Designing a minibinder for a probable molybdenum cofactor guanylyltransferase

This site asks a binder to cover oily methionine, leucine and aromatic side chains while accommodating the charged groups and exposed backbone among them, which are costly to strip of water. The target is a probable molybdenum cofactor guanylyltransferase from the Bacteroidota/Chlorobiota group, and the binder is a helical protein of 88 residues. All complexes here are computer models, so the outcomes are predictions rather than measurements.

Target sequence: MDYKNEKMNGYILAGGKSTRMGMDKGLMMLKGKAIIQHIIEQTTPLMGNVIIVSNDIEYEKFGLKVIGDIIKDIGPAGGIHAAMSDMQINRSFIVSCDMPFVTPDSIEFMLRQAEDFQITLPVHNGKVQTLFGIYSKDCLDNWAKLIEQGIVKLQEMILHFKLKKINVDNNELFNDLLFTNINDKNDYNAILKQSNYGN

Starting binder, the initial lead: NEREEIREEVKEVLEVADKLLKQAKGNENQEILADAVVILWIFELLDEIEDDDEESKELIEKFFEKNPEVKELFDEEYERFRDRDRDR

Predicted starting complex, target first:
């Protein structure tokens, strides 16, 4: 019922350095605009508030609330934990700045999939996309317990919740470019090689 | 041995980068973002390449020769990174 009268909030997982020289991928500028600025622009029209999840105070320059990881050095599981801890309403959209090709239409499609599930995520080429979808605040206690048990791989963690998976392979709003992750050049390479031979 | 593995990675990443740039053509936002992704991947490759690995550096140089607009943006980002470090 709160979704009838107010938009879901969005959390952008940002940060992590790509090089020893301290380059933060979300802060990389291209033609006067940071990568995270592109993602903010794609999410803001659809959200009530947009919050940046990062330990780097430089992200405050974008004029949005910035929160840091509460449980540090465990990768994206820590960022999702921080987002769940911050949520004021039961569900929020979570997206990684490592997926710069996200579009408003793809996000809106996912928002319309919101039902009585704890986690709602797309499946592309047989892989669940854990950093682009809807997470609920009521996951928080069990999420934290999984972390305490040393379970921090997202693909394993999500199986402990009421999970809605949405196959998007035949949906024109979702293509291989959209799911490109800037941290996984080898994964994209495998997808492109398959596409070339399968086309 | 280790150097040969890195050189093969450089070749594969640059091949993927070329395909990404082509796939993004026709949409201005996708072109800008594809440039950003390719530049980040090249920064990661340069971090892995040994200072005296001229063969791997030459592969990257040839990629830039084929993609001069990417090279220009790469140089701008590299200069911005240096300026931030000096200001700290």
């Amino acid at each position: 019922m709160d979704y009838k009268n107010e938009k879901m909030n969005g959390y952008i997982l940002a940060g992590g350095k790509s090089t020893r020289m301290g380059m933060d991928k979300g802060l990389m500028m291209l033609k006067g605009k940071a990568i995270i600025q592109h993602i903010i622009e794609q999410t803001t029209p659809l959200m009530g508030n947009v919050i940046i999840v990062s330990n780097d105070i430089e992200y405050e320059k974008f004029g949005l609330k910035v929160i840091g990881d509460i449980i540090k050095d465990i990768g994206p599981a820590g960022g999702i934990h921080a987002a769940m801890s911050d949520m004021q309403i039961n569900r929020s959209f979570i997206v990684s700045c490592d997926m710069p090709f996200v579009t408003p239409d793809s996000i809106e499609f996912m928002l319309r999939q919101a039902e009585d599930f704890q986690i709602t995520l797309p499946v592309h080429n047989g892989k669940v996309q854990t950093l682009f979808g809807i997470y609920s605040k009521d996951c928080l206690d069990n999420w934290a317990k999984l972390i305490e048990q040393g379970i921090v791989k997202l693909q394993e963690m999500i199986l402990h919740f009421k999970l809605k998976k949405i196959n998007v392979d035949n949906n024109e709003l979702f293509n291989d470019l959209l799911f490109t992750n800037i941290n996984d050049k080898n994964d994209y390479n495998a997808i492109l090689k398959q596409s070339n031979y399968g086309n | 041995n280790e150097r040969e593995e890195i050189r093969e990675e450089v070749k594969e990443v640059l091949e993927v980068a070329d395909k990404l740039l082509k796939q993004a053509k026709g949409n201005e936002n996708q072109e800008i973002l594809a440039d950003a992704v390719v530049i980040l991947w090249i920064f990661e490759l340069l971090d892995e390449i040994e200072d005296d690995d001229e063969e791997s550096k030459e592969l990257i140089e040839k990629f830039f020769e084929k993609n001069p607009e990417v090279k220009e943006l790469f140089d701008e980002e590299y200069e911005r990174f240096r300026d931030r470090d000096r200001d700290r």

1. What does E12Y/D85M do? Binder Glu12 forms a salt bridge with target Lys193, while binder Asp85 has no lasting partner. Result: The pair is predicted to be harmless, but is not kept. Tyr12 hydrogen-bonds to target Asn189 and Met85 grazes target Met21, perhaps offsetting the lost salt bridge and hydrogen bonds lost elsewhere.

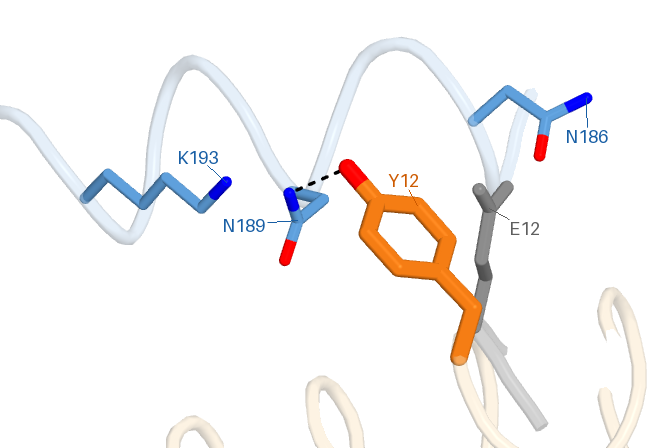
E12Y, with the old side chain gray, the new one orange, and target Asn186, Asn189 and Lys193 blue. Each close-up shows one of several predicted models, with close polar atoms joined by dashes; the description keeps to bonds found in a majority of the models.

2. How does V16N/A36G fare? On the first helix, binder Val16 lies against target Tyr188, Asn189 and Leu192; on the second, binder Ala36 meets target Ile35. Result: A large predicted gain makes this the current lead. Asn16 stays against target Tyr188 and hydrogen-bonds to Asn189 and the Lys185 backbone, while Gly36 only brushes target Met28 and Leu30. An amide plausibly suits those polar groups better than valine, though either mutation could be responsible.

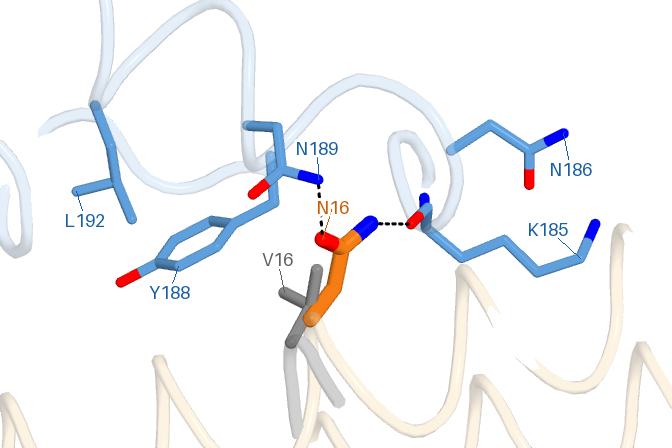
V16N beside target Lys185, Tyr188 and Asn189.

3. What follows from V37I/D47E? In the second helix, binder Val37 touches target Phe101 and Ile182, and binder Asp47 touches target Arg20. Result: This variant is predicted to bind worse. Both contact sets survive and Ile37 adds target Pro100, but binder Ala34 leaves target Phe101. The added bulk may disturb how the helix sits.

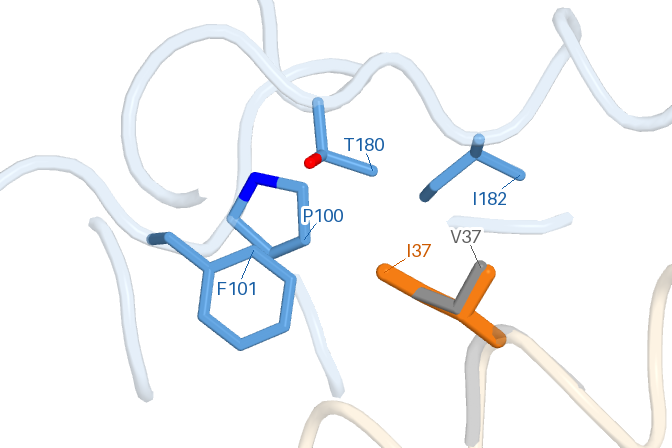
V37I with target Pro100, Phe101 and Ile182.

4. What about L20Q/I39E? Binder Leu20 rests on target Phe101 and Tyr188, and binder Ile39 on target Met28. Result: The predicted loss is large. The binder cannot be placed reliably, so its new contacts are unknown. Putting polar groups against these hydrophobic surfaces is a likely cause.

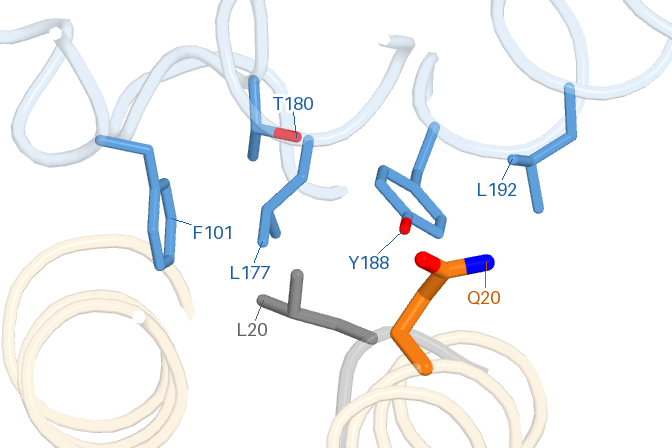
L20Q laid onto the earlier design's pose, near target Phe101 and Tyr188.

5. How does N16Q/F81V compare? Binder Asn16 bonds to target Asn189 and the Lys185 backbone; binder Phe81, on the fourth helix, covers target Met21 and Met23. Result: The pair is predicted to be harmful. Val81 keeps both methionines, but Gln16 loses the hydrogen bonds and merely skims target Asp184, suggesting that the longer side chain misplaces its amide.

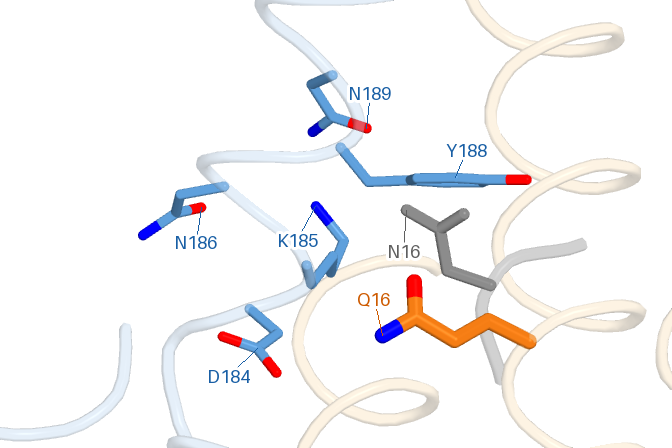
N16Q near target Asp184, Lys185 and Asn189.

6. What happens with E44Y/Y78L? Binder Glu44 forms salt bridges with target Lys25 and Lys185, and binder Tyr78 touches target Met21. Result: There is a predicted loss. Leu78 retains its contact, while Tyr44 lies against target Lys17, Thr19 and Lys185. A neutral ring probably cannot replace a negative charge among these lysines.

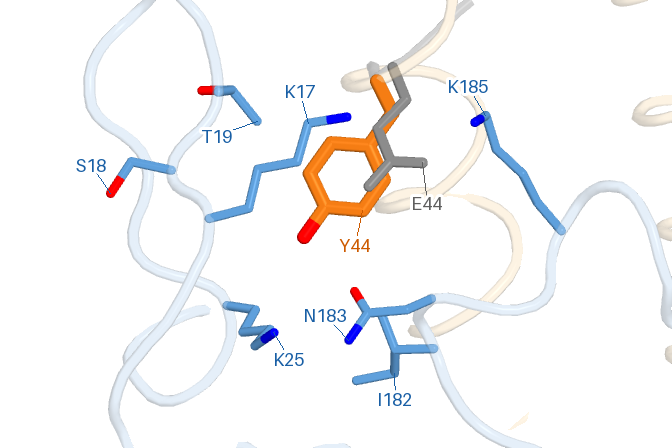
E44Y among target Lys17, Thr19, Lys25 and Lys185.

7. What is the effect of I39V/E77Q? Binder Ile39 and Glu77 both contact target Met28. Result: The variant is predicted to bind better and becomes the current lead. Both new residues keep that contact, Gln77 hydrogen-bonds to the backbone of target Met29, and binder Leu73 regains target Leu30. Together, the mutations may seat the fourth helix more snugly against this loop.

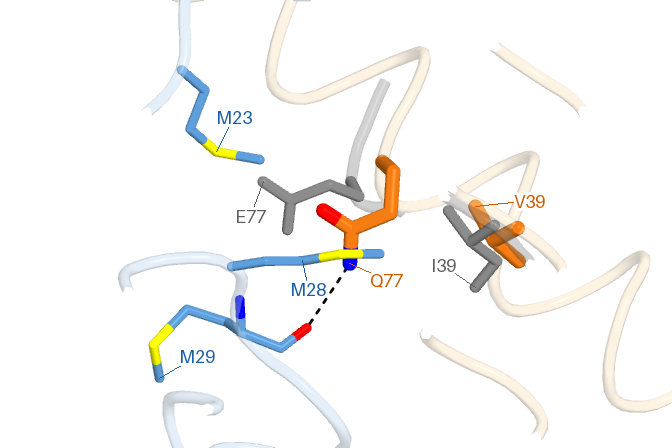
I39V/E77Q beside target Met23, Met28 and Met29.

8. Where does L20Y/L73V rank? Binder Leu20 sits among target Phe101, Thr180 and Tyr188, and binder Leu73 meets target Leu30. Result: It is predicted to bind far worse. Tyr20 trades target Phe101 for Leu177, and Val73 scarcely reaches target Leu30. One side chain may be too bulky for its place, the other too short.

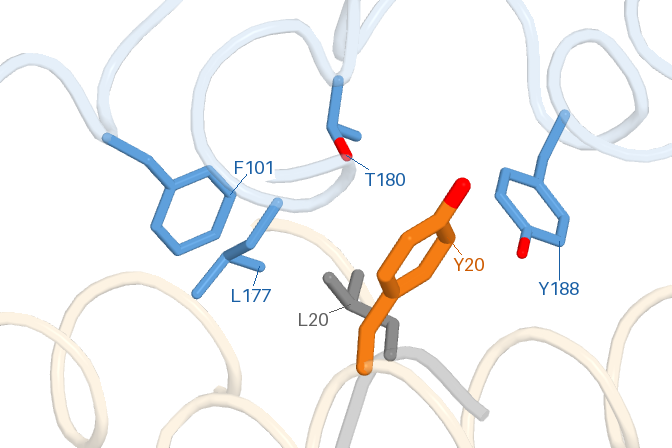
L20Y with target Phe101, Leu177, Thr180 and Tyr188.

9. What comes of E9N/W41E? Binder Glu9 pairs with target Lys185 and hydrogen-bonds to Asn186. Binder Trp41 bonds to the backbone of target Ile182 and lies against Asp184, Lys185 and Tyr188. Result: A large predicted loss follows. Asn9 has no stable partner, and Glu41 only grazes target Ile182. Binder Val13 and Asn16 also lose contacts, suggesting that the first helix depends on one or both replaced residues.

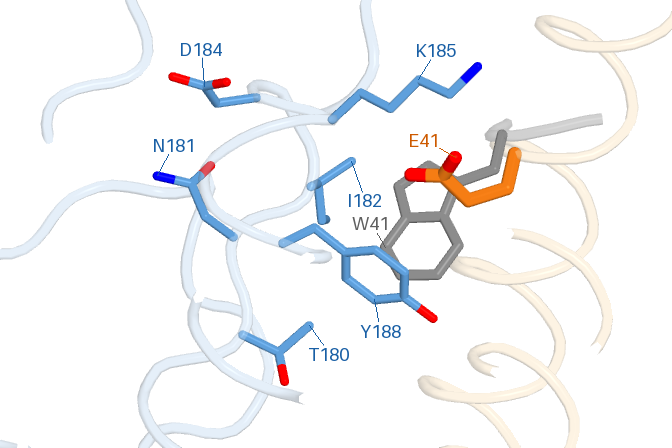
W41E near target Ile182, Asp184, Lys185 and Tyr188.

10. How does Q23L/L40I perform? Binder Gln23 hydrogen-bonds to target Tyr188, and binder Leu40 touches target Lys25, Met28 and Ile182. Result: The pair is predicted to be helpful and joins the current lead. Ile40 keeps the same partners, while Leu23 settles against target Leu177 and Tyr188. Hydrophobic burial may outweigh the lost hydrogen bond, although the shape of Ile40 could also contribute.

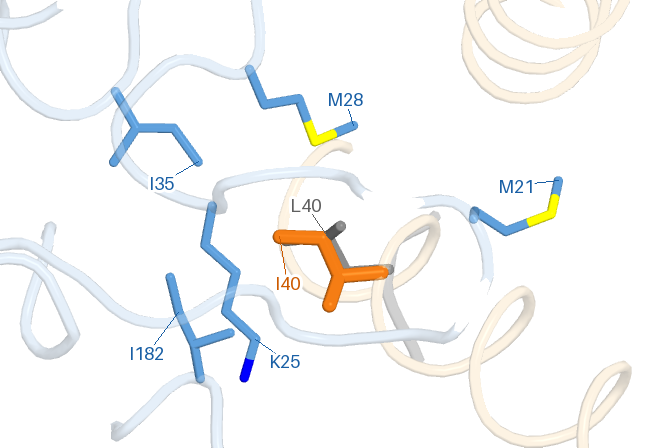
L40I beside target Lys25, Met28 and Ile182.

11. What does V13W/Q30R change? Binder Val13 touches target Lys185, and binder Gln30 lies across target Phe101 and Leu177. Result: These mutations are predicted to be very harmful. Trp13 reaches target Asn186, which binder Glu9 no longer rests against, and Arg30 largely withdraws from its partners. Crowding by the ring, or a charge beside an oily patch, could explain this.

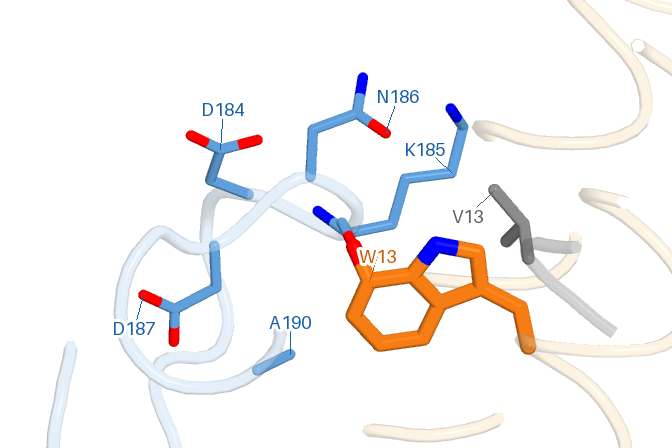
V13W near target Lys185 and Asn186.

12. What about N16L/G36W? Binder Asn16 engages target Tyr188 and the Lys185 backbone, while binder Gly36 lightly touches target Met28 and Leu30. Result: The variant is predicted to bind much worse. Leu16 meets target Asn189 and Leu192 without the backbone bond, and Trp36 presses on target Leu30, Ile35 and Ile182. The binder shifts and its Glu9 loses its salt bridge, possibly because the tryptophan acts as a wedge.

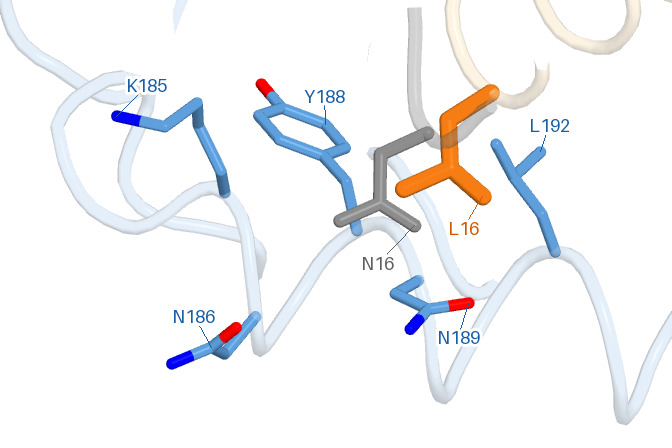
N16L with target Lys185, Tyr188, Asn189 and Leu192.

13. How does K19G/F81I fare? Binder Lys19 hydrogen-bonds to target Asn189 and touches Leu192; binder Phe81 rests on target Met21. Result: Predicted binding is about unchanged, and the current lead stays. Gly19 loses its contacts, while Ile81 keeps the methionine. New contacts, including a bond from binder Arg84 to the backbone of target Gly22, may compensate.

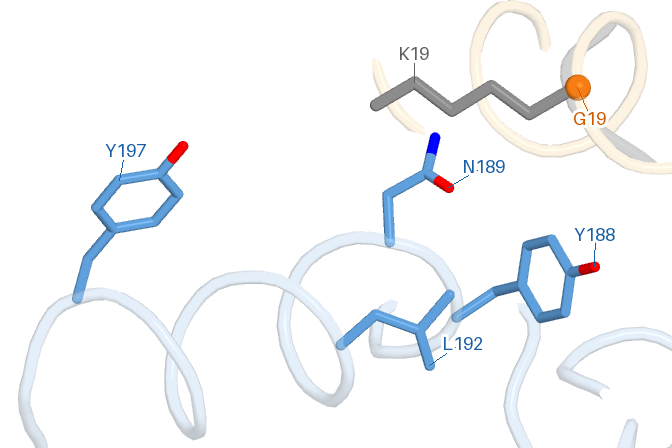
K19G beside target Asn189 and Leu192.

14. What follows from Y78F/F81L? Binder Tyr78 now just brushes target Met21, which binder Phe81 contacts more fully. Result: The pair is predicted to be harmless and is not carried forward. Phe78 has no persistent contact, and Leu81 still covers target Met21, suggesting that this contact needs no aromatic ring.

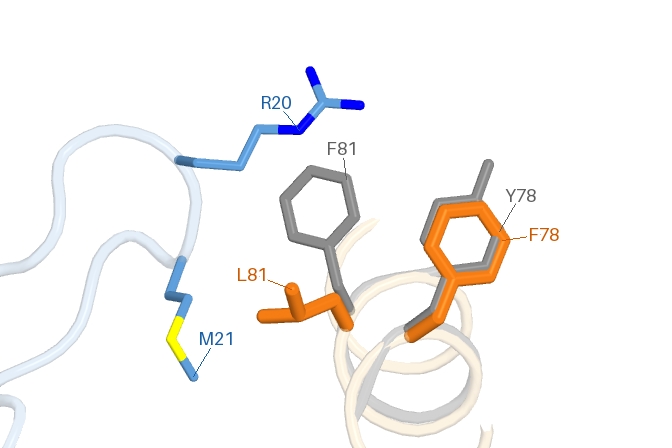
Y78F/F81L near target Arg20 and Met21.

15. What happens with W41D/R80F? Binder Trp41 still bonds to the backbone of target Ile182 amid Asp184, Lys185 and Tyr188; binder Arg80 touches target Met29. Result: The variant shows a large predicted loss. Asp41 hardly reaches target Ile182, Phe80 finds no steady partner, and binder Asn16 loses its backbone bond. A small acid probably replaces neither tryptophan's broad surface nor its hydrogen-bond donor.

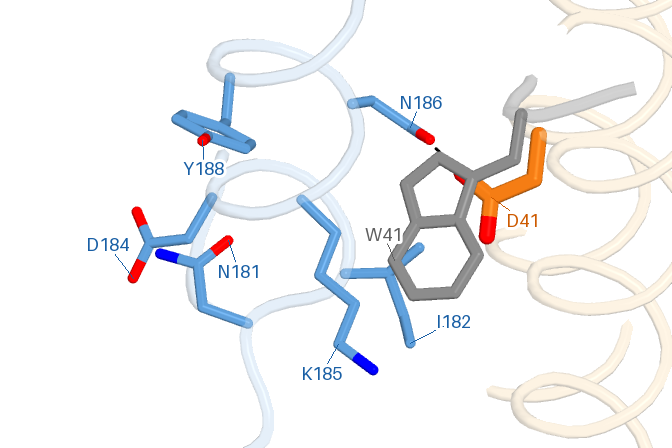
W41D with target Ile182, Asp184, Lys185 and Tyr188.

16. How does N16I/L23E compare? Binder Asn16 bonds to the backbone of target Lys185, and binder Leu23 covers target Leu177 and Tyr188. Result: It is predicted to bind worse. Ile16 touches target Tyr188 and Asn189, but its side chain cannot hydrogen-bond. Glu23 bonds to the backbone of target Leu177 yet approaches Asp176, so charge repulsion may add to the cost.

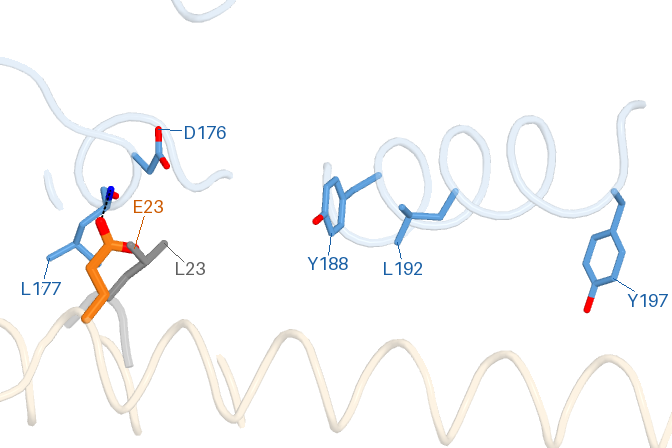
L23E beside target Asp176, Leu177 and Tyr188.

17. What does L23E/W41L do? Binder Leu23 touches target Leu177 and Tyr188, while binder Trp41 spans target Ile182, Asp184, Lys185 and Tyr188. Result: The pair is predicted to be severely harmful. Glu23 again nears target Asp176, Leu41 makes no lasting contact, and the binder shifts. Hydrophobicity alone seems insufficient at position 41, although repulsion may share the blame.

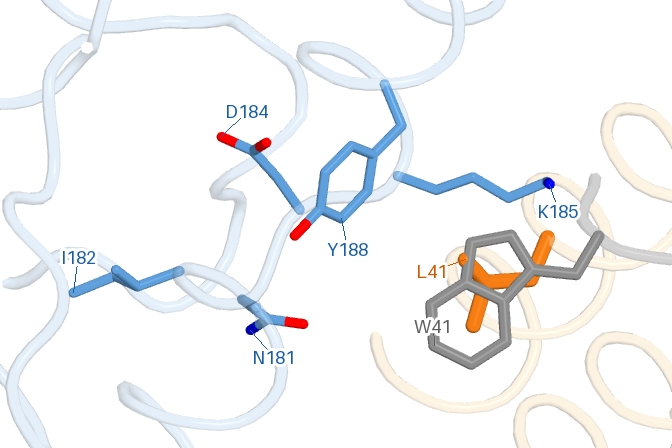
W41L near target Ile182, Lys185 and Tyr188.

Which design ranks best overall? Variant 10, carrying V16N/Q23L/A36G/I39V/L40I/E77Q, is predicted to bind far better than the start, with a confidently modeled interface.

Final binder: NEREEIREEVKEVLENADKLLKLAKGNENQEILADGVVVIWIFELLDEIEDDDEESKELIEKFFEKNPEVKELFDEQYERFRDRDRDR

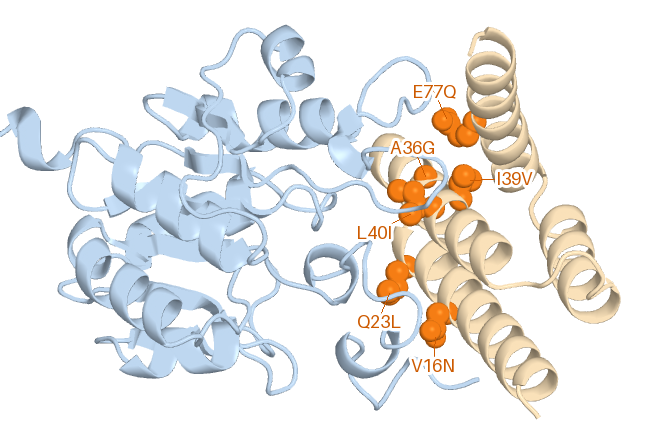
The final complex, with the target pale blue, the binder pale orange and side chains that differ from the start as orange spheres.

What does this target want from a binder? Because mutations come in pairs, preferences at single positions are inferences. The predictions favor Trp41 and Asn16 on the binder, each bonding to target backbone while resting against target Tyr188. They also favor acidic binder residues at 9 and 44, facing target Lys185 and, for 44, Lys25.

Around these, the favored binder has moderately sized aliphatic side chains at 13, 20, 23, 37, 39, 40 and 73, a glycine at 36, and glutamines at 30 and 77. Its positions 19, 78 and 81 appear more tolerant, with 81 accepting leucine or isoleucine. The predictions argue against replacing Trp41, losing the short amide at 16, adding large rings at 13, 20 or 36, putting polar or charged groups at 20 or 39, and placing an acid beside target Asp176.